# Tuning a minibinder against a four helix bundle protein

The target was a four helix bundle protein, or one domain of it: MPEAVNKKITGYRDLDVYQNLFRLMTVIITKVIIKLPKEEKFDLVSQMRRASKACPALLAEGFAKRYQKKHWSKYLDDCLGECNEMIHHLEAIIALYSQYYQSKQSLEMLIDQYDKCSRQLTKLKQSWVNYHKNDS

The starting minibinder was: MTEKDRIELINLAYKIAHYKQLMIEYLESGDKSEKAQNDFKLIKEFHQGFIERFNALAKKVSQ

Predicted complex (target, then binder):
Amino acid sequence: MPEAVNKKITGYRDLDVYQNLFRLMTVIITKVIIKLPKEEKFDLVSQMRRASKACPALLAEGFAKRYQKKHWSKYLDDCLGECNEMIHHLEAIIALYSQYYQSKQSLEMLIDQYDKCSRQLTKLKQSWVNYHKNDS
Amino acid sequence: MTEKDRIELINLAYKIAHYKQLMIEYLESGDKSEKAQNDFKLIKEFHQGFIERFNALAKKVSQ
């Protein structure tokens, strides 16, 4: 089991990156998109709600298939793509809607946290590739 | 014109196109539910608002 080096990983909930993405999803939905102007209801709000939920969901689904190298790697890449999409949307908020938020810094903190999750996903994918090379 | 005005014009042009596409998708769907009809009304209102904002800003910056 590739994540057994330092921690006992028995389910997707034990992954640090899953816990981080789940918490970020709740912040996006309850604190961030609610401040956007109403005309974003069918655009930026909808896109951010979908992408923020997709991140932890992709890990949950992919973890069930983690011993199928091709499938696990694809779910991790898809999750990484959703993290990058969230970073893009947060940058768009800073550029267009910073006046609706108490500070630009709070949005920049969320960007940093998604970027950290992207690095965690990359490391997770690499450790899984190395594990499979040695499994035969 | 300012960089902020340029960004806003580009964003408004995108919104006009995007909300027009949403209106087309509604009409093609044939969805007659109360929710869909209410959403369509809002999409139309937002689309028209974006047009008005675009025209006003374009006029301001072309002087």
């Amino acid at each position: 089991m590739p994540e057994a080096v330092n921690k006992k990983i028995t389910g997707y909930r034990d992954l640090d990156v899953y816990q981080n993405l789940f918490r970020l999803m709740t912040v996006i939905i309850t604190k961030v998109i609610i401040k956007l102007p109403k005309e974003e209801k069918f655009d930026l709000v909808s896109q951010m709600r979908r992408a923020s939920k997709a991140c932890p969901a992709l890990l949950a689904e992919g973890f069930a298939k983690r011993y199928q190298k091709k499938h696990w790697s694809k779910y991790l890449d898809d999750c990484l793509g959703e993290c990058n999409e969230m970073i893009h949307h947060l940058e768009a908020i800073i550029a267009l809607y910073s006046q609706y938020y108490q500070s630009k810094q709070s949005l920049e903190m969320l960007i940093d946290q998604y970027d950290k999750c992207s690095r965690q996903l990359t490391k997770l994918k690499q450790s899984w590739v190395n594990y499979h090379k040695n499994d035969s | 014109m300012t960089e902020k005005d340029r960004i806003e014009l580009i964003n408004l042009a995108y919104k006009i196109a995007h909300y027009k596409q949403l209106m087309i998708e509604y009409l093609e769907s044939g969805d007659k539910s109360e929710k869909a009809q209410n959403d369509f009304k809002l999409i139309k209102e937002f689309h028209q608002g974006f047009i008005e904002r675009f025209n006003a800003l374009a006029k301001k910056v072309s002087q």

All structures and binding effects described here were predicted by computer, and none was measured in a laboratory.

## Around the target's F42 and D43

The first candidate changed the binder's H to L at position 18, I to W at 43 and F to Y at 46. H18 had rested against target D43, I43 against target F42, and F46 against target K38, E39 and F42. Predicted binding was weaker, so the starting design remained the reference, the best design so far. The candidate had no reliable placement on the target. Crowding around F42 is plausible, but no single substitution can be blamed.

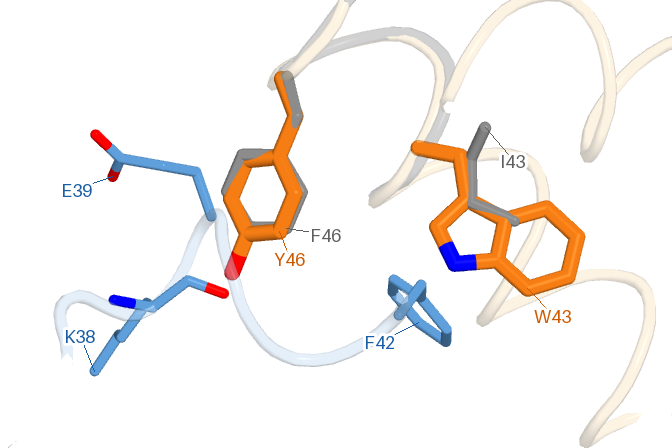
F to Y at 46 and I to W at 43, overlaid on the earlier pose near target K38, E39 and F42, with old side chains gray, new ones orange and target residues blue. Dashes in these pictures mark polar contacts in a single prediction; the text follows the consensus of the predictions, so the two can differ.

Next came N to V at position 11, Y to R at 14 and L to E at 42. The binder's N11 had touched target L96, its Y14 had hydrogen-bonded to target D43, and its L42 had leaned on target F42. This candidate came out ahead in the prediction and became the reference. E42 kept the F42 contact and added a salt bridge to target K41, while V11 only grazed L96 and R14 had no lasting partner. The new polar contact may have helped, though the three effects were not separated.

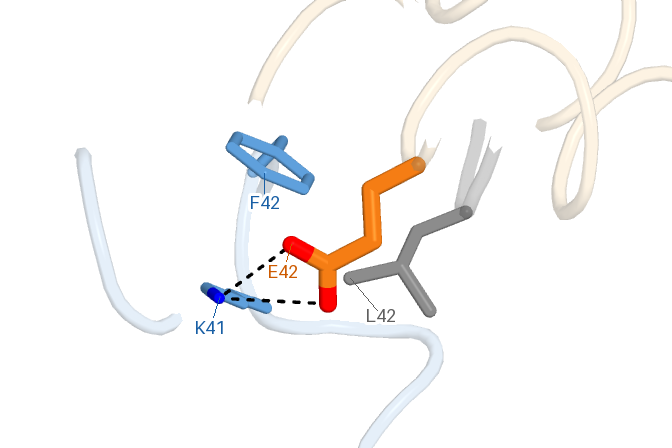
L to E at position 42, beside target K41 and F42.

The following candidate combined K to R at position 15, L to K at 22 and D to N at 39. The binder's K15 had formed salt bridges with target E40 and D43, and its L22 and D39 had both flanked target F42. Predicted binding was much weaker, and the set was dropped. No dependable bound structure emerged. One possible cause is that lysine brought a charge where leucine had given the aromatic ring a nonpolar neighbor.

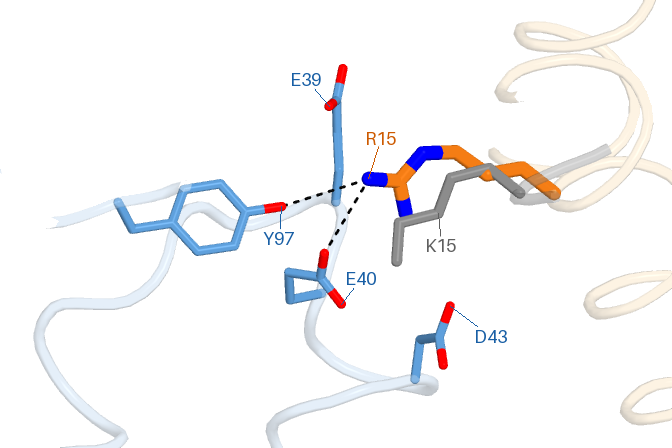
K to R at position 15, with target E39, E40, D43 and Y97.

## Beside the target's E39 and L96

A lone substitution, F to Y at position 50, added a hydroxyl to a ring on the binder's second helix that lay against target E39. The predicted effect was negative, so F50 stayed. Tyrosine kept the contact and even made hydrogen bonds to the target's E39 backbone and to E40, so the contacts do not explain the loss. Perhaps those bonds did not repay the cost of stripping water from the hydroxyl.

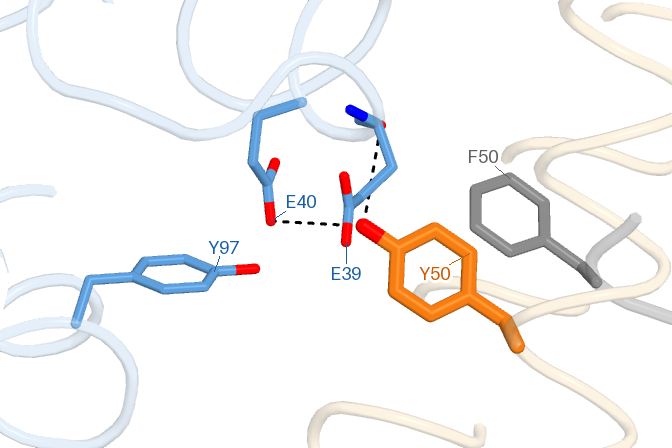
F to Y at position 50, near target E39, E40 and Y97.

On the first helix, V to L at position 11 lengthened a side chain that had scarcely reached target L96. Predicted binding was stronger, making this the reference. L11 nestled against target A92 and L96. The binder's E8 and L12 also gained contact with L96, and its K15 with target E40, although its R53 lost a salt bridge to target E39. Leucine's extra reach probably seated the helix better on this hydrophobic patch.

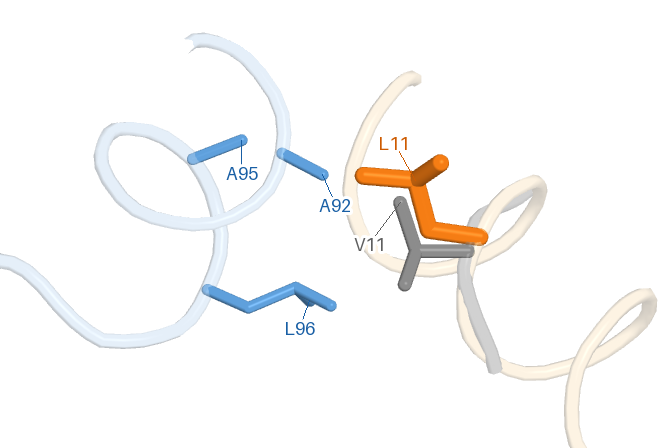
V to L at position 11, with the old binder overlaid on the new pose by target A92, A95 and L96.

## The second helix and its neighbors

Another candidate paired D to G at position 39 with E to L at 42. Both old residues had touched target F42, and E42 had held the salt bridge to target K41. It came out far behind in the prediction and was discarded. G39 made no consistent contact, and L42 only brushed F42. The loss likely reflected a less enclosed ring and the missing partner for K41, and glycine may also have loosened the helix.

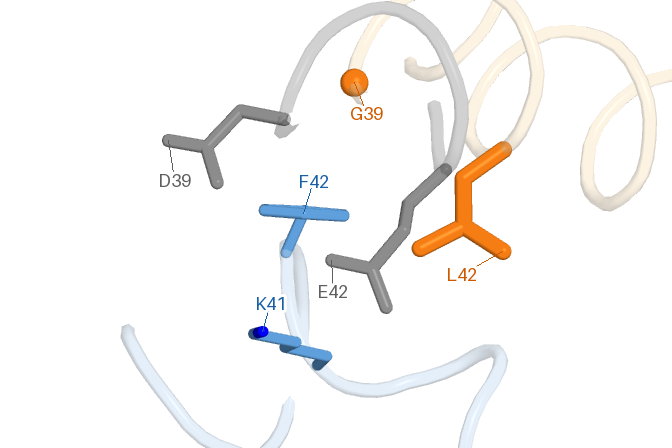
E to L at 42 and D to G at 39, next to target K41 and F42.

L to K at position 12 was then tried with D to Y at 39. The binder's L12 had sat against target L96, and its D39 against target F42. The predicted effect was strongly negative, and neither was kept. With no trustworthy pose, the cause is uncertain: lysine may have suited the hydrophobic patch poorly, or tyrosine may have been too bulky beside F42.

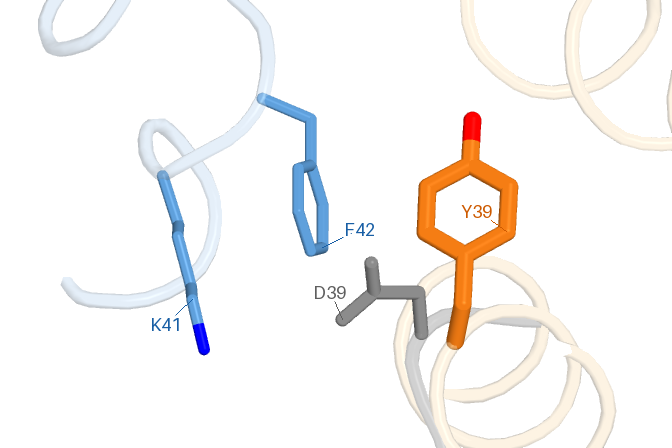
D to Y at position 39, with target K41 and F42.

F to L at position 50 replaced the binder's ring next to target E39 with a smaller, branched side chain. Predicted binding was far weaker, leaving the reference in place. This candidate could not be positioned with confidence either. Taken with the tyrosine result, it suggested that the site favors a broad, flat ring without a polar tip.

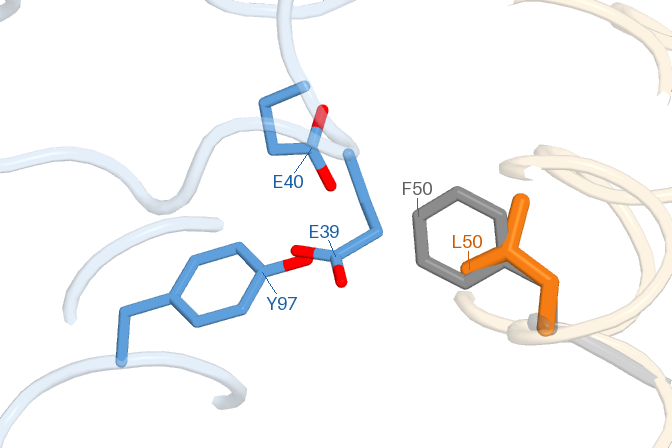
F to L at position 50, overlaid on the earlier pose near target E39, E40 and Y97.

## The patch at the target's A95 and L96

The next candidate changed K to A at position 4 and L to N at 11. K4 had only skimmed target A95, whereas L11 had packed against target A92 and L96. The pair came out well behind in the prediction and was set aside. A4 had no stable contact, and N11 made only glancing ones with target L96 and Y97. The neighboring contacts that had arrived with L11 vanished, and the binder's R53 regained its salt bridge. That reversal points to the loss of leucine as the likelier cause.

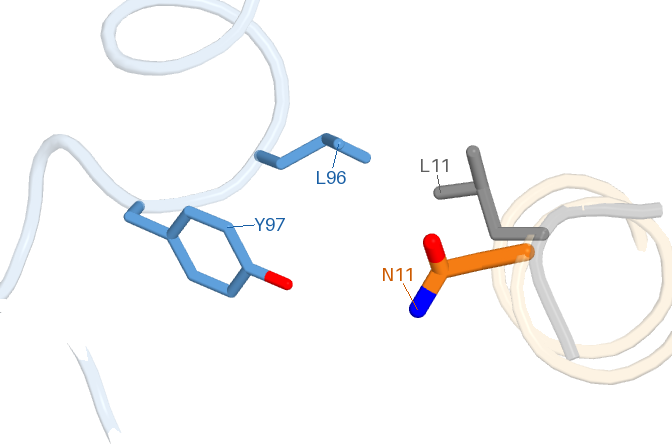
L to N at position 11, with the old binder overlaid on the new pose by target L96 and Y97.

Three first-helix substitutions followed: E to L at position 8, I to T at 16 and M to R at 23. E8 had touched target L96, while I16 and M23 had no regular partners on the target. Predicted binding was stronger, and all three entered the reference. L8 covered target A95 as well as L96, and T16 and R23 still made no steady contact. The binder's R53 moved its hydrogen bond from the target's L96 backbone to Y97. Removing an acid from a nonpolar patch may have helped, but that substitution was not tested alone.

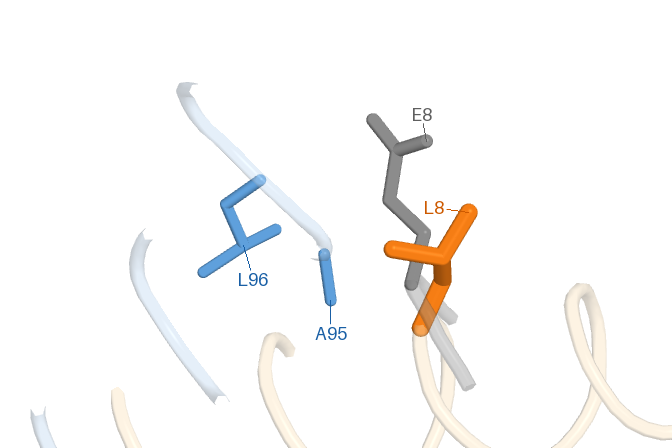
E to L at position 8, beside target A95 and L96.

## The target's K41, the adjoining loop and the first helix

E to Q at position 42 removed the charge from the binder residue that paired with target K41 and touched target F42. Predicted binding was essentially unchanged, and the reference kept E42. Glutamine hydrogen-bonded to K41 and still met F42, which suggests that a neutral polar partner was enough.

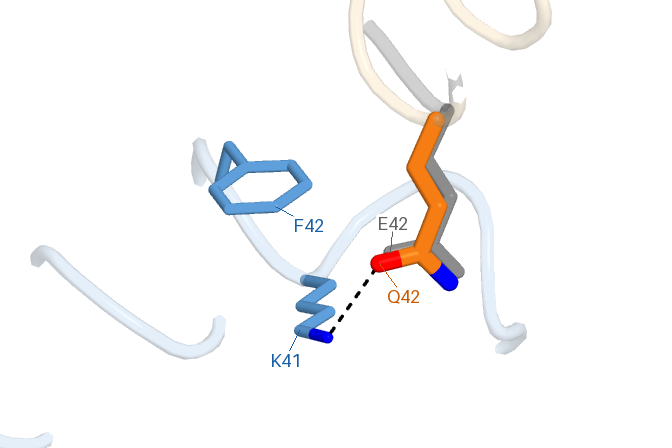
E to Q at position 42, with target K41 and F42.

Methionine then went into three places: L to M at position 8, R to M at 14 and L to M at 22. L8 had covered target A95 and L96, R14 had grazed target H88, and L22 had lain against target F42. The candidate came out about level in the prediction and was not adopted. The methionines kept those contacts except the one with A95. The binder's H18 gained hydrogen bonds to target D43 and Q47, while its H18 and Y19 each lost one to the target backbone, so gains and losses may have canceled.

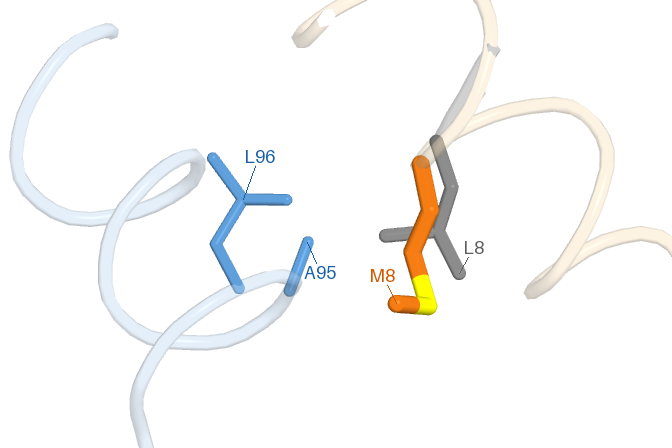
L to M at position 8, near target A95 and L96.

D to L at position 39 put a hydrophobic side chain where the binder's aspartate had bordered target F42. The predicted effect was negative, and aspartate stayed. Leucine touched F42 too, so the contacts offer no explanation. A short, polar side chain may simply fit this spot better.

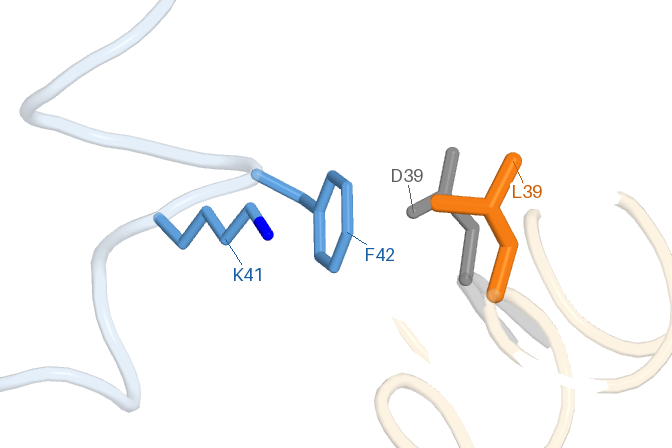
D to L at position 39, beside target K41 and F42.

Two neighbors changed together, H to R at position 18 and Y to H at 19. Both had hydrogen-bonded to the target's F42 backbone and touched its D43, and Y19 had also bonded to the target's E39 backbone and packed against F42. This pair came out ahead in the prediction and was carried forward. R18 kept histidine's contacts, added a salt bridge to D43 and reached target Q47, while H19 made only faint contacts. Either the new charge pair or the smaller ring at 19 could have contributed.

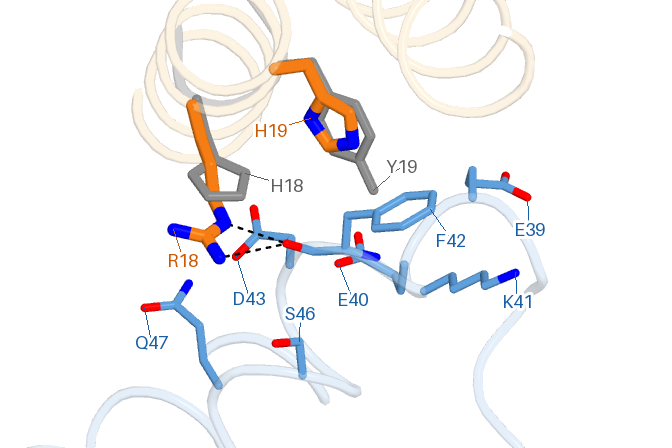
H to R at 18 and Y to H at 19, among target E39 through D43, S46 and Q47.

L to R at position 8 was next combined with E to Q at 42. The binder's L8 had rested on target A95 and L96, and its E42 had engaged target K41 and F42. The predicted effect was neutral, so the reference stood. R8 touched L96 and hydrogen-bonded to the A95 backbone, and Q42 again bonded to K41 while touching F42. Each replacement apparently offered a comparable set of contacts.

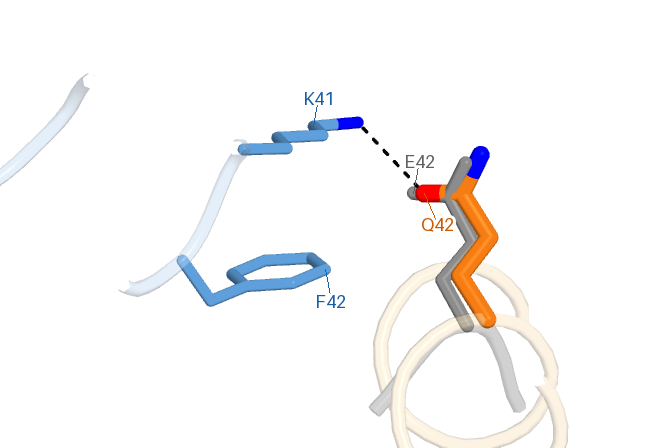
E to Q at position 42, alongside target K41 and F42.

## The target's stretch from K38 to Q47

F to E at position 46 exchanged the binder's ring against target K38, E39 and F42 for an acid. Predicted binding was much weaker, and F46 was retained. No reliable complex was found. Glutamate probably gave up broad packing, and its charge may have been repelled by E39.

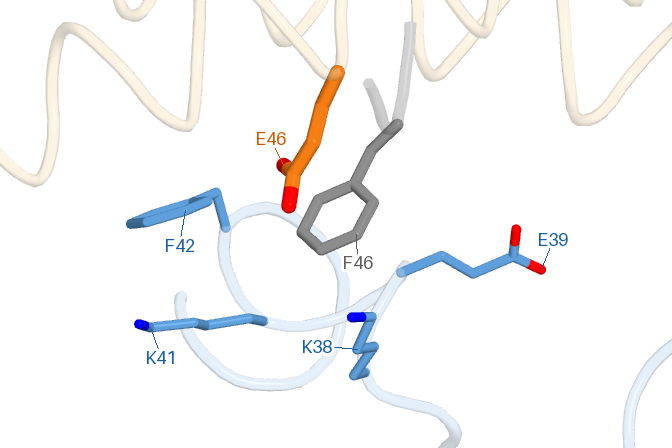
F to E at position 46, with target K38, E39, K41 and F42.

Another candidate made the substitutions L to A at position 8 and R to H at 18. L8 had contacted target A95 and L96, and R18 had engaged the target's F42 backbone, D43 and Q47. Predicted binding hardly moved, and the reference was kept. A8 just reached L96, and H18 held the backbone bond and D43 contact without the salt bridge. Neither L8 nor R18 therefore seemed essential, and the earlier gains may have owed more to removing E8 or to the accompanying substitutions.

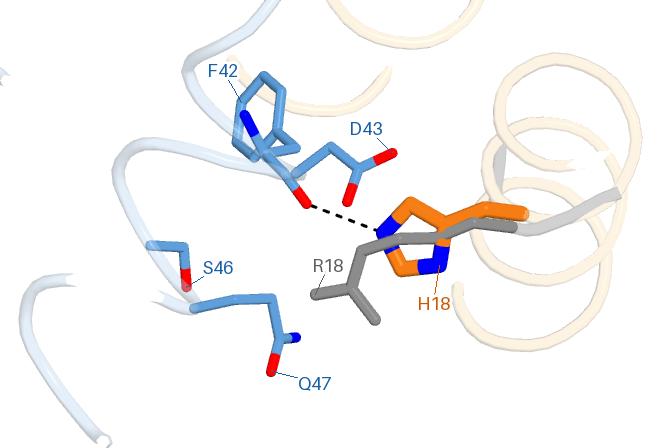
R to H at position 18, near target F42, D43, S46 and Q47.

R to K at position 18 came with F to H at 46 and R to Y at 53. The binder's R18 had bonded to target F42 and D43, its F46 had spanned target K38, E39 and F42, and its R53 had hydrogen-bonded to target Y97. The combination came out far behind in the prediction and was dropped. Its placement was too uncertain to read contacts from. Losing F46 would fit the glutamate result, though the other substitutions may share responsibility.

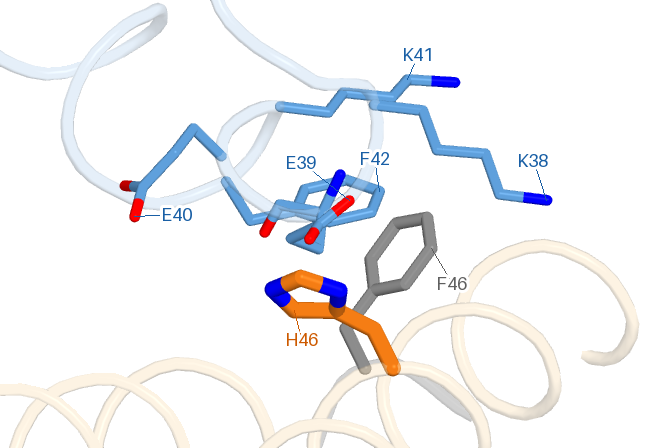
F to H at position 46, overlaid on the earlier pose by target K38 through F42.

## The interface as a whole

The best design overall was the candidate that introduced R18 and H19. It also carried L8, L11, R14, T16, R23 and E42, and its predicted binding was far stronger than the starting design's, with a confidently modeled interface.

Its sequence was: MTEKDRILLILLARKTARHKQLRIEYLESGDKSEKAQNDFKEIKEFHQGFIERFNALAKKVSQ

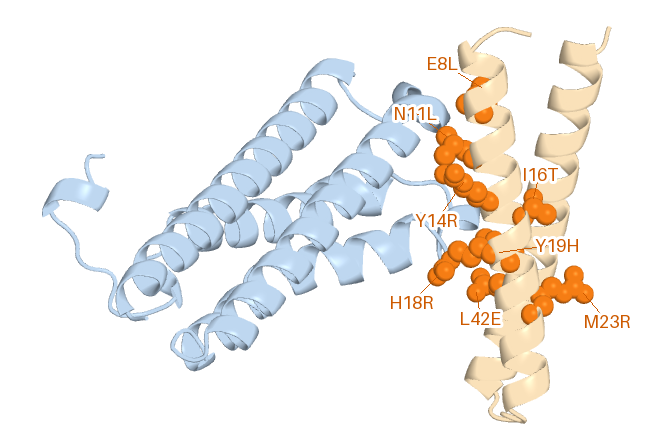
The final complex, with the target pale blue, the binder pale orange and side chains that differ from the start as orange spheres.

The predictions favor a binder that surrounds the target's F42 and covers its hydrophobic patch at L96. The clearest evidence, from single substitutions, supports leucine at binder position 11 against that patch, phenylalanine at 46 and 50 against target E39, and aspartate over leucine at 39. The binder's L22 and I43 complete the packing around F42, though neither was varied alone.

Around this core, the favored design pairs binder K15 with target E40 and D43, and binder E45 with target K38. Binder position 42 can meet target K41 with glutamate or glutamine, position 18 can reach the loop backbone with arginine or histidine, and position 8 appears tolerant. The predictions argue against short or polar residues at 11, polar replacements at 46, tyrosine or leucine at 50, and giving up the aspartate at 39.